# Tuning an antibody against a cyanobacterial transposase domain

The target is a putative transposase helix-turn-helix domain-containing protein from Cyanophyceae. The site spans two helical stretches and their adjoining loops, mixing basic and aromatic side chains.

Target sequence: MLHKAVQVRLYPSQQQILLAQTFGRARWWWNYALNKSIGTYKQTGKRLGQLALNALLPKLKKAEDTCWLANCYSQVLQATTLNLTTAYKNFFDKRAGFPKFKSK

Starting antibody Fv: VH: QVQLVQSGAEVKKPGASVKLSCKASGYTFTNYIIHWVRQAPGQSLEWLGWINALFDSTQYSQKFQDRVTITRDTSARTSYMELSSLRSGDTAVYFCARQENNDDGTYLGYWGKGTLVTVSS VL: DIQMTQSPDSLAVSLGERATINCKSSQSLFDSNYGNNDLAWYQQKPGQPPKVLIYWASNRESGVPDRFSASGSGTDFTLTISSLQAADVAVYYCHQSVSPRHTFGQGTKVEIK

In silico complex, binder last:
């Protein structure tokens, strides 16, 4: 009875690993997209919009050193893009500072 | 409330340089790009360049890139435009203008009144 | 740099009549980042700086009367004043910002006939 109850329990370490991988991939994409956006604004006076940022993802998913993005849920990456473009809007609307790179 | 206040008229001789100023007020200076645009009497608008006040980066017209320098002083909330090797064809009104933040596009929403530069021997 | 050519150079229109100004660019002004054309229209009266009327080829700036309208895409753009008023006597300029190096058209002078 006690042994069966232990076997029915979920294994939280697998859930923690999946969550950590999801956050790490979302953080990588945020930093990549922010870096592209900074370069574009610096050089052209324009920022990349949500559509342009999301359009980078198919190319990155096919590239050798970023193809692991193909294993991420696209909704997580697209939500990250939305959060970044919202942070820009808040900066230009004087409600927040310039978006910052994220660390672990 | 947004204002761009430009320096006074200048009279210069050919071969000299001129440095014009554009002092901004009523907004966060580093959040906006400043453009410089000139207009000779009775002539068209000519774009000279812009400066990104946040990053201190610039873009210049191909026609003027060898003679124009645009700078800014963030503590003074001021952009400067210097034009060197002046010639009579440089006689114009020189405007500064603020580029609007462009979720919706890139356009020049606020303009200074302009500074007349006269180049004569 | 992108060349911007306006036509006509000058235009005389009777009060209450339609005025039409064209702008043609040497390259497409379409900005794929936003799905819009980076083209603006400005009005300039004597002794004044320019004032923006239209951005993104067709979007009217706040406070601009609805008799001003604009359309176009790619390389061909039009500004229309549906019923000319005396206050509309000015020079009109198109302006591209698709390139980091901006350009203005040569201007179109609008007068009352």
């Amino acid at each position: 009875m006690l042994h069966k109850a232990v076997q029915v329990r979920l294994y939280p370490s697998q859930q923690q690993i999946l969550l950590a991988q999801t956050f790490g991939r979302a953080r990588w994409w945020w930093n990549y997209a922010l870096n592209k956006s900074i370069g574009t604004y610096k050089q052209t006076g324009k920022r990349l919009g949500q559509l342009a940022l999301n359009a980078l993802l198919p190319k990155l998913k096919k590239a050798e050193d970023t193809c692991w993005l193909a294993n991420c849920y696209s909704q997580v990456l697209q939500a990250t893009t939305l959060n970044l473009t919202t942070a820009y809007k808040n900066f230009f609307d004087k409600r927040a500072g310039f978006p910052k790179f994220k660390s672990k | 409330q947004v204002q761009l206040v430009q320096s006074g008229a200048e009279v210069k001789k050919p071969g000299a340089s001129v440095k014009l100023s554009c002092k901004a007020s009523g907004y966060t200076f580093t959040n906006y790009i400043i453009h410089w645009v000139r207009q000779a009497p009775g002539q068209s608008l000519e774009w000279l360049g812009w400066i990104n006040a946040l990053f201190d980066s610039t873009q210049y017209s191909q026609k003027f890139q060898d003679r124009v320098t645009i700078t800014r002083d963030t503590s003074a909330r001021t952009s400067y435009m210097e034009l060197s090797s002046l010639r009579s064809g440089d006689t114009a009104v020189y405007f500064c203008a603020r580029q609007e933040n462009n979720d919706d596009g890139t356009y020049l929403g606020y303009w200074g009144k302009g500074t007349l530069v006269t180049v004569s021997s | 740099d992108i060349q911007m050519t306006q036509s006509p150079d000058s235009l005389a229109v009777s009060l209450g009549e339609r005025a039409t100004i064209n702008c043609k660019s040497s390259q497409s002004l379409f900005d794929s980042n936003y799905g819009n054309n980076d083209l603006a229209w400005y009005q300039q009266k004597p002794g004044q700086p320019p004032k923006v009327l239209i951005y993104w080829a067709s979007n009217r700036e706040s406070g601009v009367p609805d008799r001003f309208s604009a359309s176009g895409s790619g390389t061909d753009f039009t500004l229309t004043i549906s019923s000319l008023q005396a206050a509309d006597v000015a020079v009109y300029y198109c302006h591209q910002s698709v390139s980091p190096r901006h350009t203005f058209g040569q201007g179109t002078k609008v007068e009352i006939k």

Heavy-chain (HC) and light-chain (LC) residues are numbered sequentially, not by an antibody scheme; residues without a chain label are the target's. Every structure and outcome here is computed, not measured. The starting design is the first lead.

## HC S57E, LC P100L

HC Ser57 hydrogen-bonds to the Lys42 backbone, and LC Pro100 rests on Thr44. Would this candidate outcompete the current lead?

Result: No, it is predicted to lose badly. The glutamate forms a salt bridge with Lys42 and the leucine still meets Thr44, but backbone hydrogen bonds to Lys42 and Gln43 disappear. The new charge pair may not repay them.

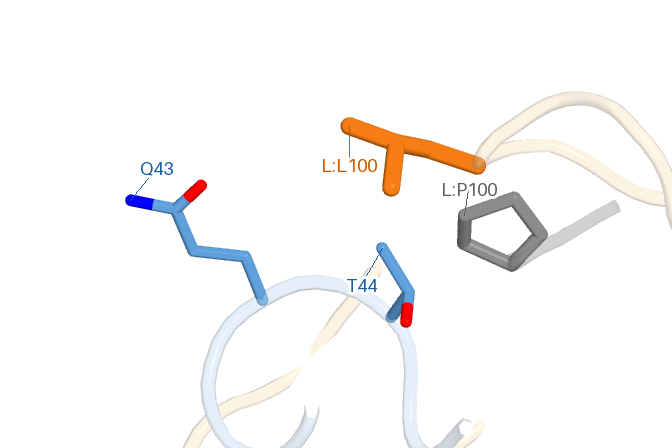
LC P100L beside Gln43 and Thr44, with the old side chain gray, the new orange and target residues blue. Here and below, any dashes link polar atoms that lie close in one sampled model; the discussion ignores those that don't recur across predictions.

## HC S57L, N102T; LC N33D, S97L

HC Ser57 bonds to Lys42, HC Asn102 grazes Arg47, LC Asn33 touches Ala52, and the LC Ser97 backbone bonds to Lys46. True or false: this candidate binds less well than the current lead.

Result: True, as modelled. The pose shifts, LC Asp33 pairs with Lys36, and HC Thr102 loses touch. LC Leu97 keeps its backbone bond, but HC Leu57 lacks the serine's hydrogen bond, a possible cost.

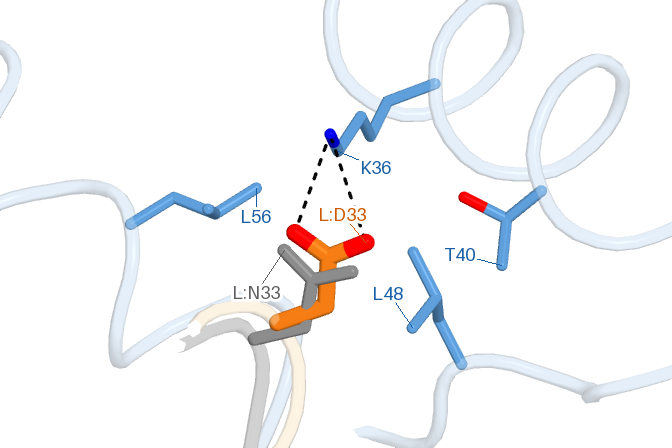
LC N33D near Lys36 and Leu48, with the old binder laid onto the new pose.

## HC L54W, F55W

HC Leu54 touches Phe98, while HC Phe55 nestles among Ile38, Tyr41, Lys42 and Phe98. Is this candidate likely to gain or lose affinity?

Result: Likely to lose it. HC Trp54 adds Phe91, but HC Trp55 gives up Tyr41 and Phe98. Adjacent tryptophans may be too bulky here.

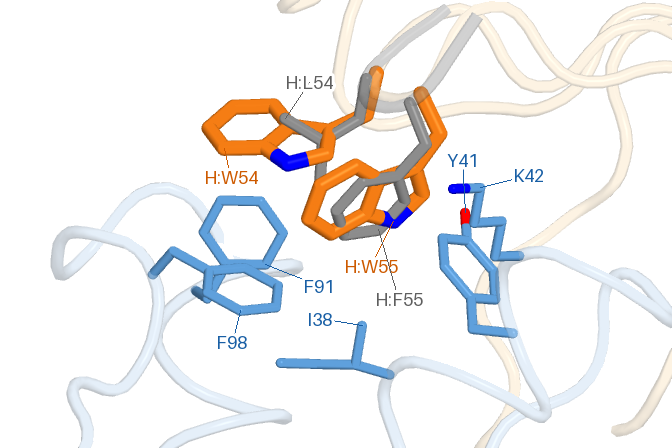
HC L54W and F55W with Ile38, Tyr41, Lys42, Phe91 and Phe98.

## HC F55N, LC P100N

HC Phe55 fills that largely hydrophobic patch, and LC Pro100 lies against Thr44. Is this candidate better, worse or tied?

Result: Predicted to be far worse, with no reliable placement on the target. Small, polar asparagines probably replace the two nonpolar rings poorly.

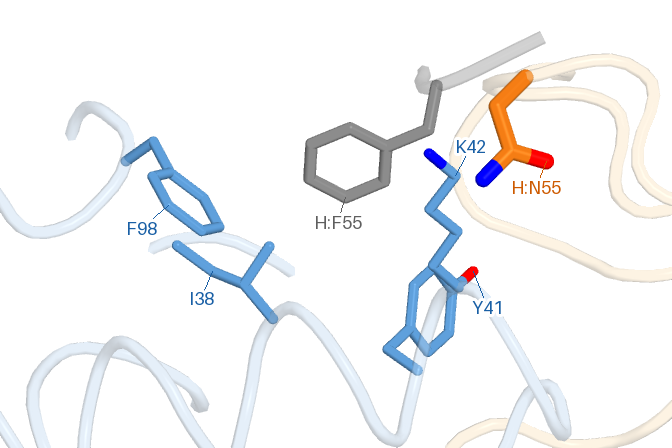
HC F55N with Ile38, Tyr41, Lys42 and Phe98.

## HC L54R, LC S97Y

HC Leu54 meets Phe98, and LC Ser97 holds Lys46 through its backbone. Does binding get worse or better?

Result: Better, most likely, and this becomes the current lead. Both contacts persist, and arginine can suit an aromatic neighbor through cation–π attraction. Elsewhere, HC Asp104 takes over the Arg47 salt bridge from HC Asp103, and LC Asn33 bonds to the Arg47 backbone. Neither swap can be credited alone.

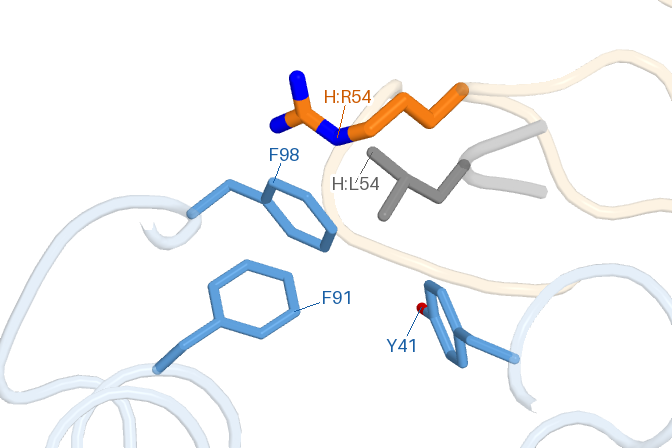
HC L54R near Tyr41, Phe91 and Phe98.

## HC N31D, Y32H, T106I

HC Asn31 touches Phe91, HC Tyr32 leans on Lys94, and HC Thr106 skims Lys46. Would you keep this candidate or drop it?

Result: Keep it as the current lead; predicted binding improves. HC Asp31 retains Phe91, HC His32 adds a hydrogen bond to Lys94, and HC Ile106 packs against Lys46. Lysine's charged tip and greasy stem may explain why both kinds of partner suit.

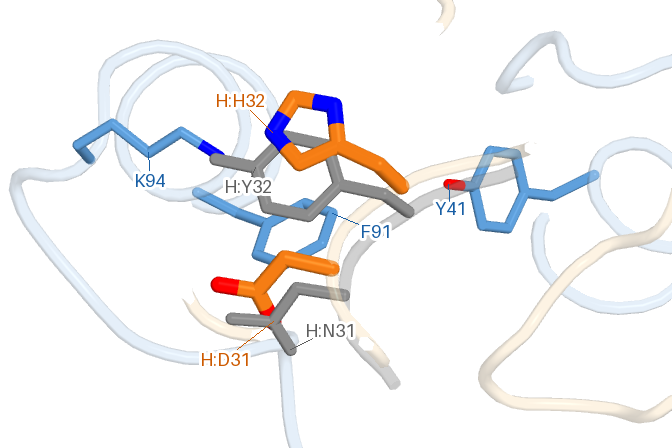
HC N31D and Y32H with Tyr41, Phe91 and Lys94.

## LC N33D, Y34K, D38S, Y97S

LC Asn33 bonds to the Arg47 and Gly49 backbone, and LC Tyr34 covers the same loop. Lys46 pairs with LC Asp38 and bonds to the LC Tyr97 backbone. Would this candidate outcompete the current lead?

Result: Yes, plausibly, so it takes the lead. LC Asp33 bonds to the Gly49 and Ala52 backbone, LC Lys34 retains a backbone bond to Arg47, and the restored LC Ser97 still holds Lys46. LC Ser38 forfeits its salt bridge, but HC Asp103 gains bonds to Lys89 and Asp93. The improvement may come from better seating overall.

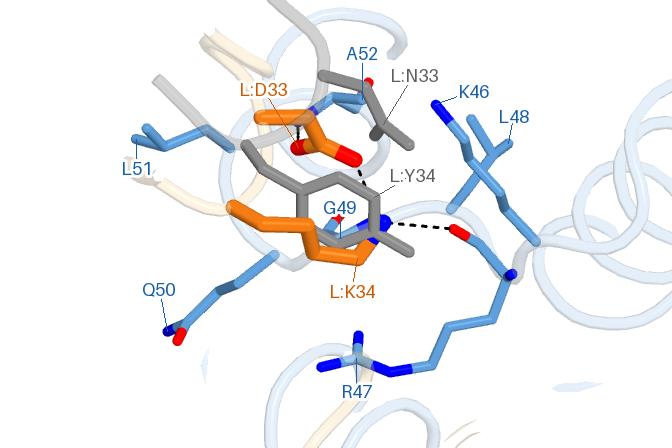
LC N33D and Y34K along the target from Lys46 to Ala52.

## HC R54M, F55I

HC Arg54 lies on Phe98, beside HC Phe55 in its patch. True or false: this candidate no longer binds as well as the current lead.

Result: True; it is predicted to bind far less well, and no dependable pose emerges. Both replacements are hydrophobic, suggesting that shape matters here as well as greasiness.

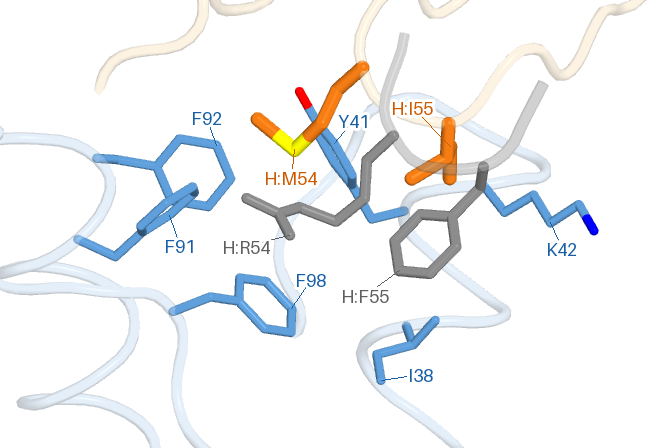
HC R54M and F55I with Ile38, Tyr41, Lys42 and Phe98.

## HC H32W, D104T; LC D33N

HC His32 bonds to Lys94, HC Asp104 pairs with Arg47, and LC Asp33 holds Gly49 and Ala52. Is affinity likely to rise or fall?

Result: Likely to fall steeply. HC Trp32 touches Lys94 without a hydrogen bond, HC Thr104 disengages, and LC Asn33 trades Ala52 for Arg47. The lost polar contacts probably matter, even though HC Asp103 picks up Arg47.

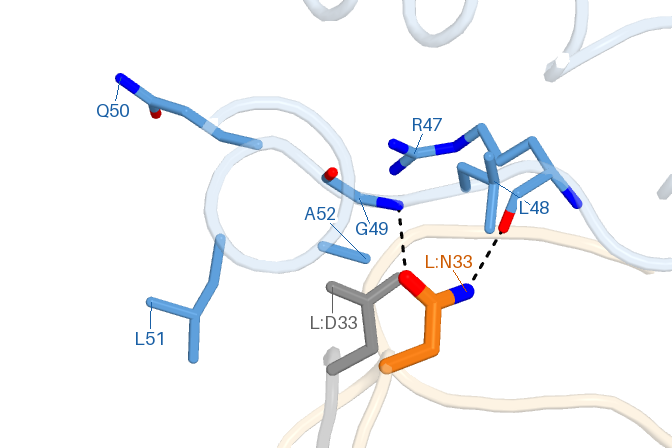
LC D33N along the target from Arg47 to Ala52.

## HC N52D, D104N, I106L

HC Asn52 touches Tyr41, HC Asp104 sits against Arg47 and Lys89, and HC Ile106 meets Lys46. How would you tag this candidate: better, worse or tie?

Result: Much worse, by prediction. HC Asp52 and HC Leu106 keep their partners, but HC Asn104 makes no lasting contact. As with threonine, removing the charge there plausibly hurts.

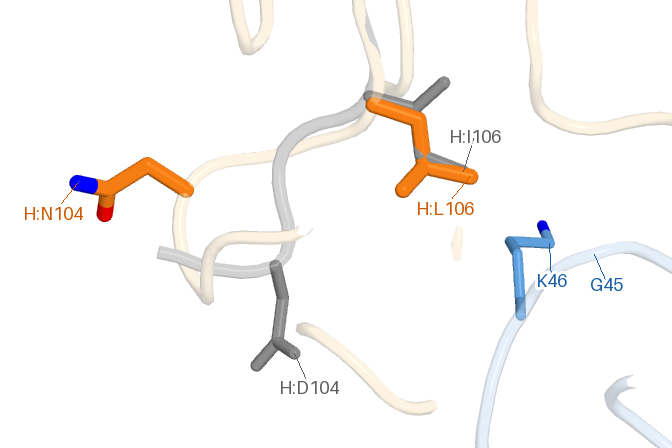
HC D104N and I106L with Gly45 and Lys46, the old binder laid onto the new pose.

## HC N101W, D103N; LC D31Y

HC Asn101 bonds to the Gly45 backbone and touches Phe92. HC Asp103 pairs with Lys89, and LC Asp31 with Lys46. Will binding improve or worsen?

Result: Most likely it worsens greatly; the antibody finds no convincing position. Stripping acids that face lysines while adding bulk could explain this.

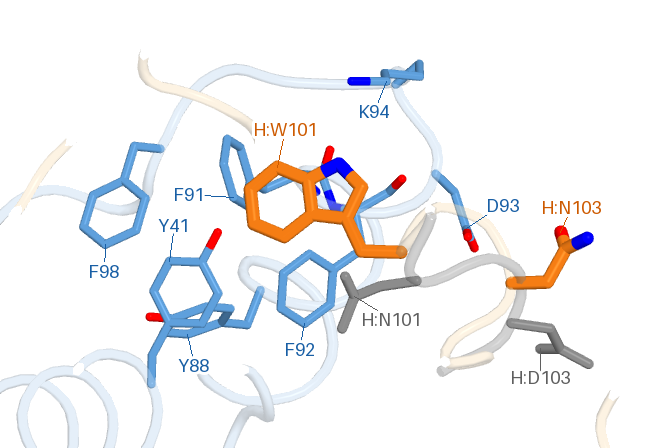
HC N101W and D103N near Tyr41, Phe92 and Asp93, laid onto the earlier design's pose.

## HC R54Y, F55Y

HC Arg54 and HC Phe55 share Phe98, and the latter also covers Ile38, Tyr41 and Lys42. Keep this candidate or drop it?

Result: Drop it; predicted binding suffers heavily. HC Tyr54 comes away from the target, and HC Tyr55 keeps every partner except Phe98. Leaving that ring uncovered may be the cost.

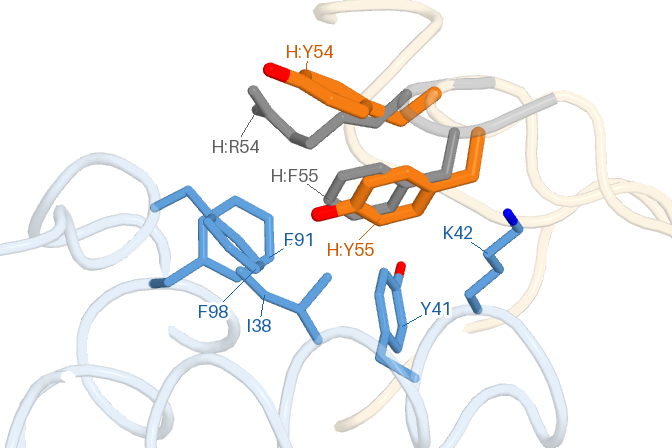
HC R54Y and F55Y with Ile38, Tyr41, Lys42, Phe91 and Phe98.

## HC R98G, LC S38T

HC Arg98 sits near the like-charged Lys94, and LC Ser38 just brushes Lys46. Would this candidate beat the current lead?

Result: No, plausibly it would lose. LC Thr38 changes little at the interface. Glycine removes the repulsion, but the bonds from HC His32 to Lys94 and HC Asp103 to Asp93 vanish. The arginine may brace these loops.

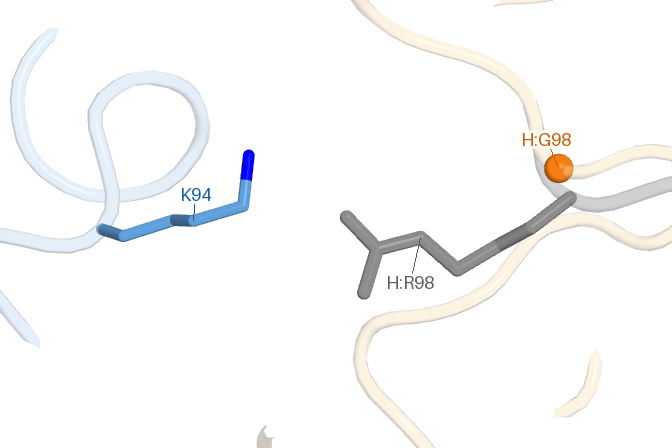
HC R98G near Lys94.

## HC I33Y, N102P

HC Ile33 rests on Tyr41 and Gly45, while HC Asn102 grazes Asp93. True or false: this candidate binds less well than the current lead.

Result: True, and by a wide predicted margin. HC Tyr33 adds backbone bonds to Tyr41, Lys42 and Gly45, and HC Pro102 reaches Phe92. However, the Gln43 hydrogen bond and Lys89 salt bridge go, perhaps because bulk or rigidity displaces neighbors.

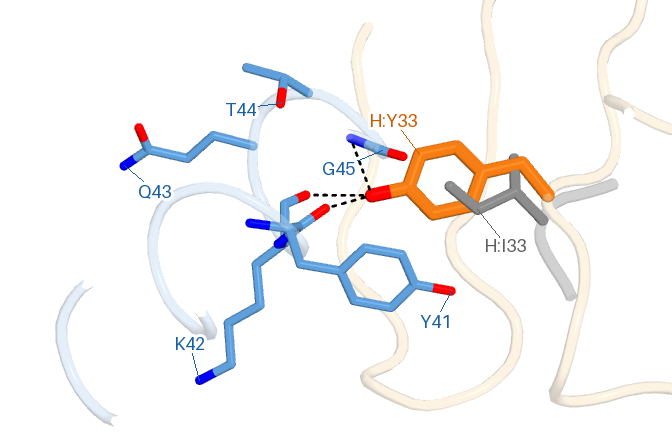
HC I33Y along the target from Tyr41 to Gly45.

## HC S57D, D103P

HC Ser57 bonds to Lys42. HC Asp103 pairs with Lys89 and bonds through its backbone to Asp93. Should affinity be gained or lost?

Result: A large loss is expected, with no trustworthy pose. Proline lacks both the charge and a backbone NH, and aspartate lacks serine's hydroxyl donor, so either swap could be responsible.

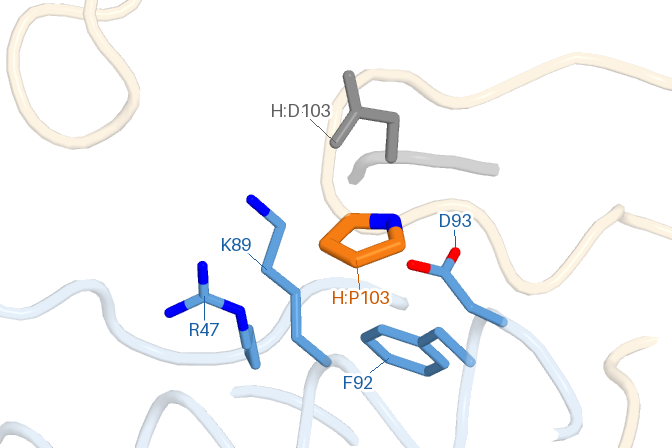
HC D103P near Arg47, Lys89, Phe92 and Asp93, laid onto the earlier design's pose.

## What this target wants

The best design carries HC N31D, Y32H, L54R and T106I with LC N33D, Y34K and D38S. It is predicted to bind far better than the start, with a confidently modelled interface.

Final sequence: VH: QVQLVQSGAEVKKPGASVKLSCKASGYTFTDHIIHWVRQAPGQSLEWLGWINARFDSTQYSQKFQDRVTITRDTSARTSYMELSSLRSGDTAVYFCARQENNDDGIYLGYWGKGTLVTVSS VL: DIQMTQSPDSLAVSLGERATINCKSSQSLFDSDKGNNSLAWYQQKPGQPPKVLIYWASNRESGVPDRFSASGSGTDFTLTISSLQAADVAVYYCHQSVSPRHTFGQGTKVEIK

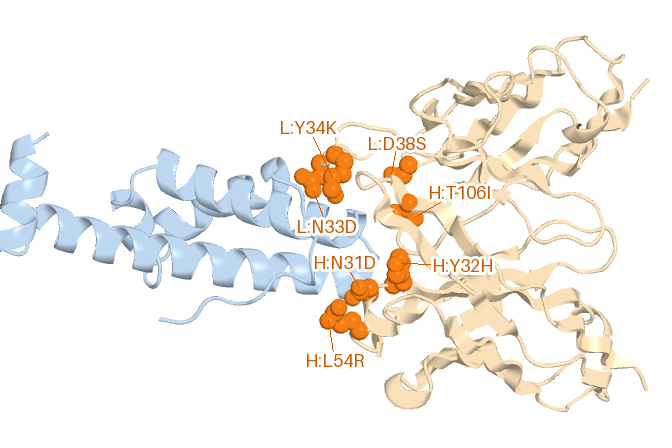
The final complex, target pale blue and binder pale orange, with changed side chains as orange spheres.

Because the swaps come in groups, preferences at single positions are inferences. The predictions favor phenylalanine at HC 55 among Ile38, Tyr41, Lys42 and Phe98, with arginine at HC 54 also covering Phe98. They favor aspartates at HC 103, HC 104 and LC 31, facing Lys89, Arg47 and Lys46. Histidine at HC 32 suits Lys94, and isoleucine at HC 106 suits Lys46.

The target's exposed backbone calls for well-placed hydrogen-bond partners: HC Ser57, HC Gln59, HC Gln99, HC Asn101, LC Asp33 and LC Lys34. Lys46 is also held by the backbone of LC 97 and 98, while HC Ile33 and LC Pro100 supply compact packing.

The predictions disfavor replacing HC Phe55 or HC Ser57, neutralizing the HC 103 and 104 acids, putting proline at HC 102 or 103, and cutting HC Arg98 to glycine. A new contact offers little if established ones are lost in exchange.